Interviewer: A phenylalanine sits amid a helical patch on our target, a bAvd-like domain-containing protein from Desulfovibrionaceae. The binder is a nanobody, numbered sequentially rather than by an antibody scheme.

Target sequence: MTESVEGGLILQQKWEDLSVYLFSCVLRDMPKNDRFTLGADIRATVWEVEAALVQLSLRAGNRWVLLNTVDVKAKVLLAMIRLGIRVGAIPEKRYEPIAARLVEIGKIVGGLKKTGGERPRR

Starting nanobody: QVQLQESGGGLVQAGGSLRLSCTTSGFTSSIGVLSWFRQAPGEEREFVGAILLVDGYADYADSVKGRFTISRDNAKNTFYLQMNSLKTEDTAVYYCAAMRRGRDGPWDPFNYDYWGQGTQVTVSS

Backbone model:
Amino acid sequence: MTESVEGGLILQQKWEDLSVYLFSCVLRDMPKNDRFTLGADIRATVWEVEAALVQLSLRAGNRWVLLNTVDVKAKVLLAMIRLGIRVGAIPEKRYEPIAARLVEIGKIVGGLKKTGGERPRR
Amino acid sequence: QVQLQESGGGLVQAGGSLRLSCTTSGFTSSIGVLSWFRQAPGEEREFVGAILLVDGYADYADSVKGRFTISRDNAKNTFYLQMNSLKTEDTAVYYCAAMRRGRDGPWDPFNYDYWGQGTQVTVSS
């Protein structure tokens, strides 16, 4: 219990740290045309993960499904960042800080899946 | 059915303030943006500002930035446009409008699927 609970708390903290970086350093500085398109999609992804993490902490739902949501949405987020850089909506310098945080998050998710998640029934 | 109804327009002196309301009904999860537009006689509709329904992020036309604020009261299904430091050039019919998620360009009135009937704001000198 303690490692699983501690890992969940660490995951939540790491996601919050990434979210602060995204809102303060990435989304605020986006060109106007991108704020309501790519920016809106990034914001939605952040909140979908936050919702999954709250549900995980409340044990409200299937643990594996919730952890998989975090894992998938983190990968989608990185794809959005890469797209933003390619189209000039996000400065290239933002990639490494975001990617490093997402790699760390992925490792935590992977560890938590090994310690207690169940795949949903077929 | 999605419906939008503006209210709160009227006559106000320059430098004054006014709050417009946009009461909504029938919003589905496909609606992602609510915006305010305005139209002076003989002119095209002009973007005033937009708010994302997902988290309340808002942005504004340069001509109103710092003076106008969009806010939301979910309990009343109502959005507001708080207009401060009003100028005579703010005189117009004000419309609220709603757009589905995934559409481009919140500043372009042709991207909006649903519109209110408008409310007149008149700023006297």

How do they meet?

Designer: That phenylalanine, the target's F36, touches the nanobody's A50, L52, Y57 and D59 in CDR2 and P106 in CDR3. All structures and outcomes here are computed predictions, untested by experiment.

Interviewer: The nanobody's D59 also forms a salt bridge with the target's R35. What does D59->G do?

Designer: It is predicted to be damaging, so the start remains the running best. No reliable pose emerges, probably because glycine gives up both the charge pairing and the contact with F36.

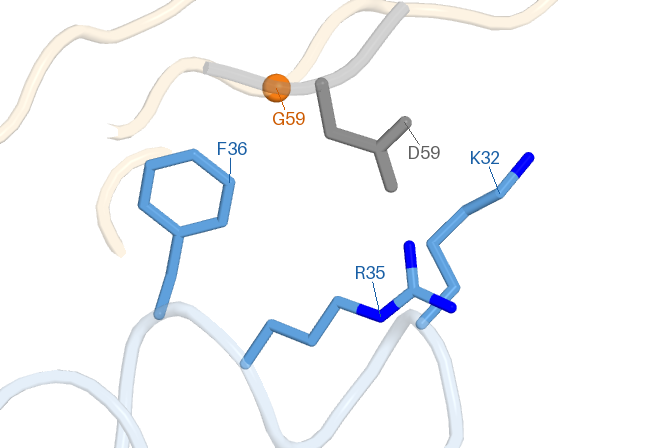
D59->G near target K32, R35 and F36, with the old side chain gray, the new one orange and target residues blue. These views use one predicted model apiece and draw its polar contacts as dashes; the text follows the consensus of the predictions, so the two can differ.

Interviewer: And A50->S, where the alanine rests against the target's F36?

Designer: This mutation is also predicted to be damaging. The nanobody's placement becomes uncertain; a polar hydroxyl may be poorly suited to a spot against an aromatic ring.

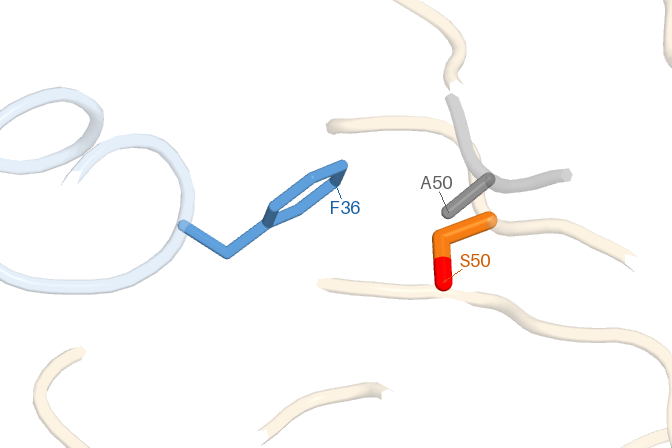
A50->S beside the target's F36.

Interviewer: In CDR3, W107 lies against the target's N33. What about W107->E?

Designer: That is predicted to be advantageous and becomes the running best. The glutamate makes a salt bridge with the target's K32. Elsewhere, binder V33 reaches F36, P106 meets N33, and the backbone of Y60 hydrogen-bonds to K32. Pairing with the lysine may help seat these neighbours.

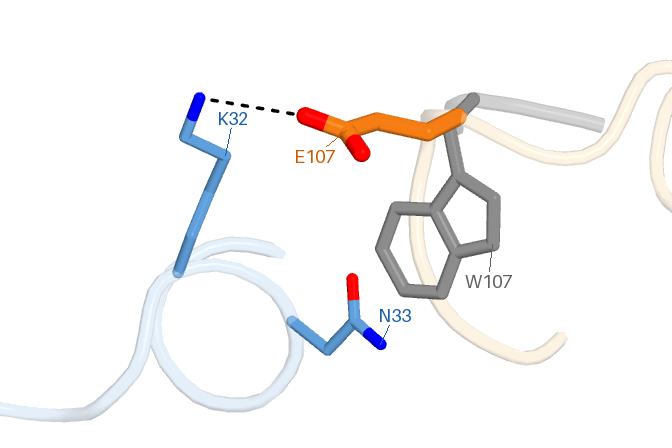
W107->E with target K32 and N33.

Interviewer: L52 in CDR2 touches the target's F36 and A40. How does L52->Y fare?

Designer: It is predicted to be severely damaging. The design has no dependable pose, which suggests that tyrosine does not fit the space leucine fills.

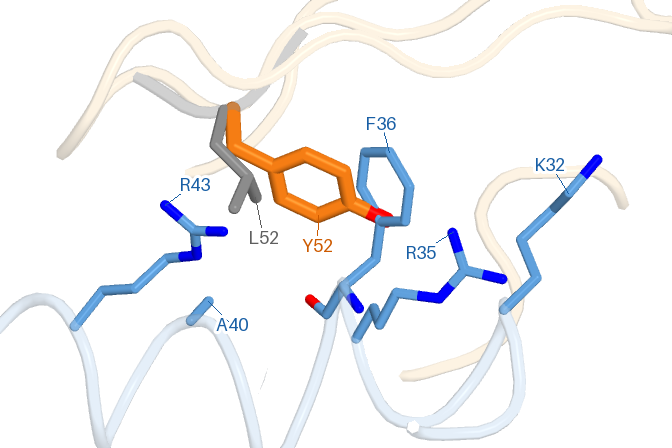
L52->Y laid onto the earlier design's pose, among target K32, R35, F36, A40 and R43.

Interviewer: What if E107->N replaces the glutamate paired with the target's K32?

Designer: The predicted effect is damaging, so E107 stays. Asparagine keeps no consistent contact with the target, presumably because it is shorter and lacks the charge.

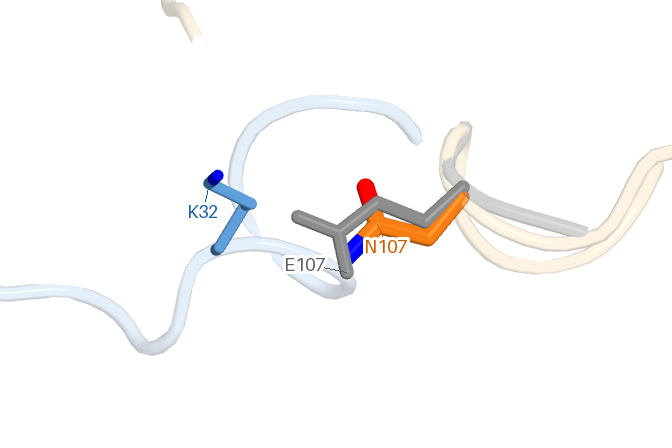
E107->N near the target's K32.

Interviewer: Back at the alanine against the target's F36, what does A50->V give?

Designer: A strongly damaging prediction, with no clear docking position. Valine is nonpolar but branched, so crowding is plausible. Given the serine result too, there seems to be little room beyond a methyl group.

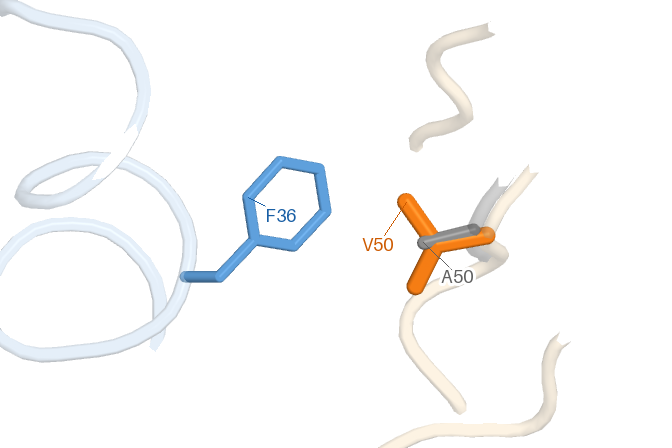
A50->V beside the target's F36.

Interviewer: R103 in CDR3 only grazes the target's T37. What happens with R103->K?

Designer: It is predicted to be tolerated, with essentially no change, and the running best keeps arginine. Lysine makes no lasting contact. Exchanging positive residues at the periphery probably matters little.

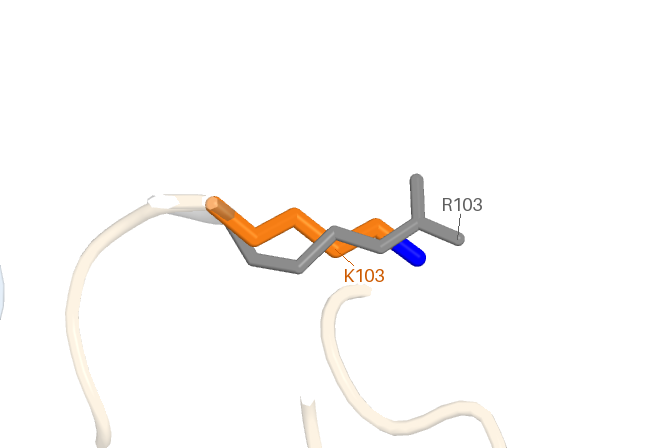
R103->K, with no target residue close enough to be drawn.

Interviewer: In the running best, V54 of CDR2 contacts the target's R43 and A44. What about V54->L?

Designer: Leucine is predicted to be damaging. It keeps both contacts and reaches the target's W47, while binder D55 gains a hydrogen bond to W47 and E107 nestles against K32. These added contacts do not explain the decline.

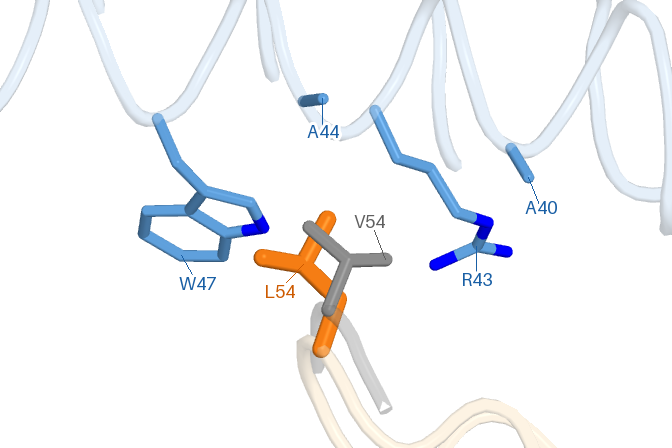
V54->L among target A40, R43, A44 and W47.

Interviewer: And V54->E, at that same spot against R43 and A44?

Designer: That is predicted to be very damaging, and the pose is unresolved. Despite the nearby arginine, partly burying a longer, charged side chain may be too costly.

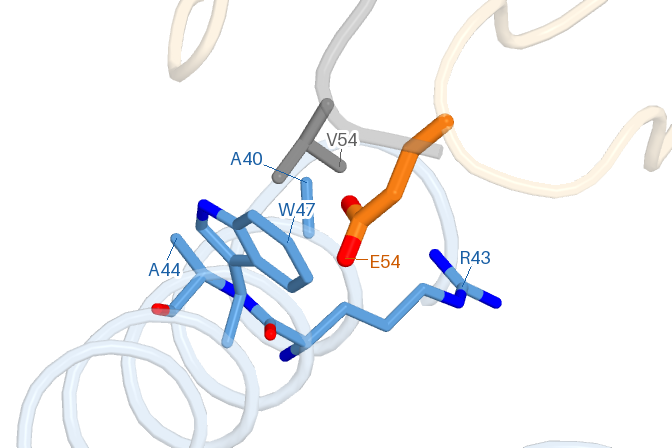
V54->E among target A40, R43, A44 and W47.

Interviewer: How about L52->V, changing the leucine that touches the target's F36 and A40?

Designer: It comes out as severely damaging in the prediction, without a trustworthy pose. Valine may be too short to span both partners. Since the larger tyrosine also fares badly, leucine's particular shape seems to matter.

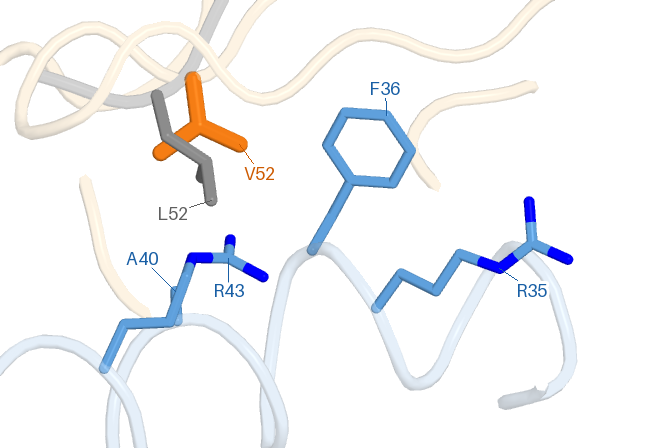
L52->V with target R35, F36, A40 and R43.

Interviewer: D104 in CDR3 just brushes the target's T37. What does D104->G do?

Designer: Glycine is predicted to be advantageous and joins E107 in the running best. Its own contact with T37 stays marginal, but binder D55 gains the hydrogen bond to W47 and E107 packs against K32. Those gains also accompany V54->L, so they are not a sufficient explanation. Extra loop freedom or the loss of a charge might help.

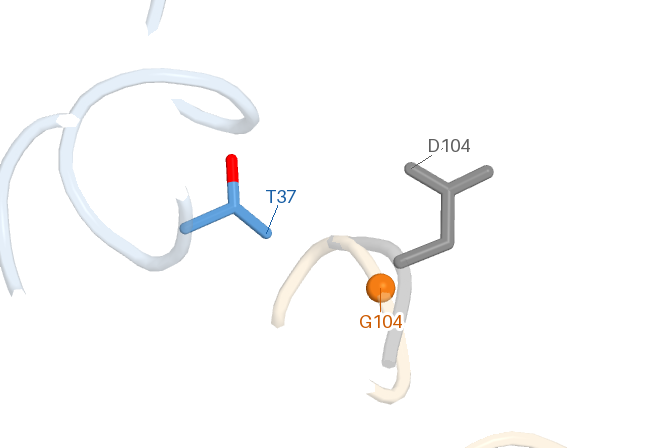
D104->G near the target's T37.

Interviewer: D55 in CDR2 lies against the target's R43 and W47, with a salt bridge to the first and a hydrogen bond to the second. What about D55->W?

Designer: The mutation is predicted to be highly damaging. No convincing arrangement appears, likely because tryptophan removes the charge pairing and adds considerable bulk.

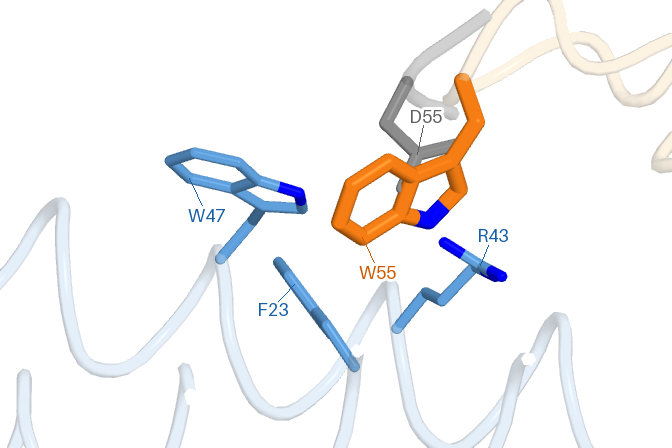
D55->W with target F23, R43 and W47.

Interviewer: The nanobody's V54 now rests on the target's A44. How does V54->Y turn out?

Designer: Strongly damaging, according to the prediction, with the binding position left in doubt. Leucine, glutamate and tyrosine are all larger than valine, so this spot probably prefers a compact side chain.

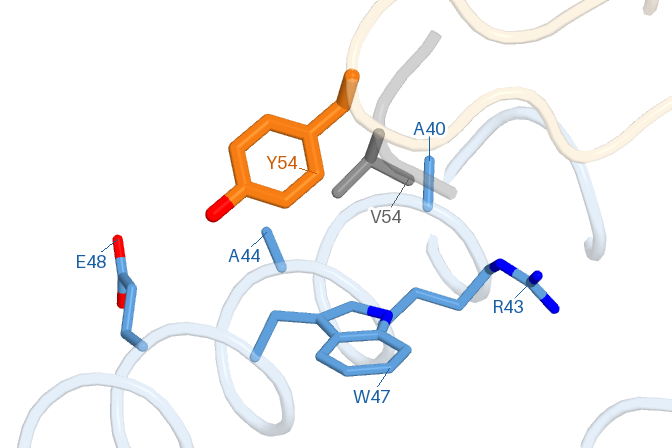
V54->Y among target A40, R43, A44, W47 and E48.

Interviewer: One design combines L52->Y, G104->E and G105->E. On the target, the leucine contacts F36 and A40, both CDR3 glycines skim T37, and G105 also skims N33. What happens?

Designer: Together they are predicted to be severely damaging. The nanobody docks differently, with Y52 on the target's R63, E104 on W64 and K114, and E105 on W64. L52->Y is a plausible cause, given its earlier result alone, but the glutamates' share cannot be separated out.

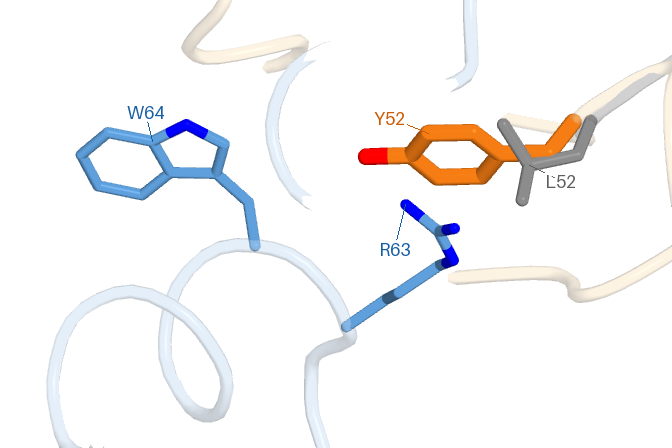
L52->Y with the old binder laid onto the new pose, near target R63 and W64.

Interviewer: Another combines V33->L, E107->F and F110->S. V33 in CDR1 touches the target's F36, E107 lies against K32 and pairs with its charge, and F110 in CDR3 has no regular partner. What happens here?

Designer: This combination is predicted to be advantageous and becomes the running best. L33 still touches F36, F107 covers K32 and N33, and S110 makes no persistent contact. Binder D59 now meets K32, and framework D62 forms a salt bridge with it, perhaps replacing the one lost from E107. Framework K65 comes near the target's R35, a possible repulsion. No single mutation can take the credit.

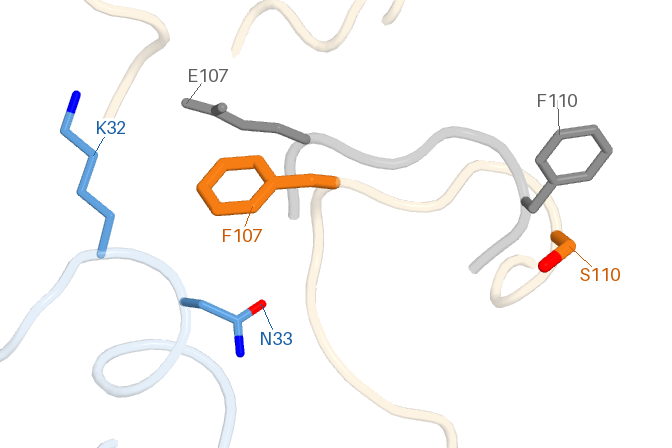
E107->F and F110->S with target K32 and N33.

Interviewer: Which design is best overall?

Designer: That one, carrying V33->L, D104->G, W107->F and F110->S relative to the start. It is predicted to be far better than the starting nanobody, though confidence in its modelled interface is only moderate.

Final nanobody: QVQLQESGGGLVQAGGSLRLSCTTSGFTSSIGLLSWFRQAPGEEREFVGAILLVDGYADYADSVKGRFTISRDNAKNTFYLQMNSLKTEDTAVYYCAAMRRGRGGPFDPSNYDYWGQGTQVTVSS

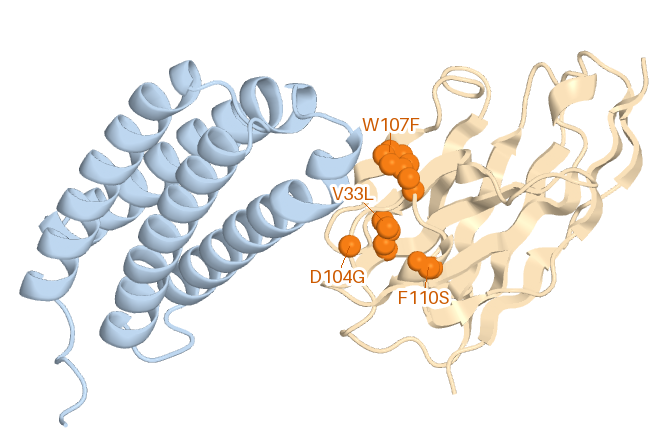
The whole final complex, with the target pale blue, the binder pale orange and side chains that differ from the start as orange spheres.

Interviewer: So what does this target want from a binder?

Designer: The predictions favor a closely fitted, mostly nonpolar surface around the target's F36, built chiefly from CDR2: tiny alanine at 50 and leucine at 52, with compact valine at 54 against A44. Binder L33, Y57 and P106 also surround the ring, though none is varied alone. Acidic side chains are favored at 55 and 59, opposite the target's R43 and R35.

CDR3 appears more adaptable. Glycine is preferred to aspartate at 104, and either arginine or lysine serves at 103. The better designs engage the target's K32, through glutamate at 107 or through phenylalanine there alongside a salt bridge from D62.

The predictions argue against enlarging positions 50 or 54, resizing 52, removing the acids at 55 and 59, or leaving 107 without a partner. Extra contacts alone are a poor guide when a small side chain already fits.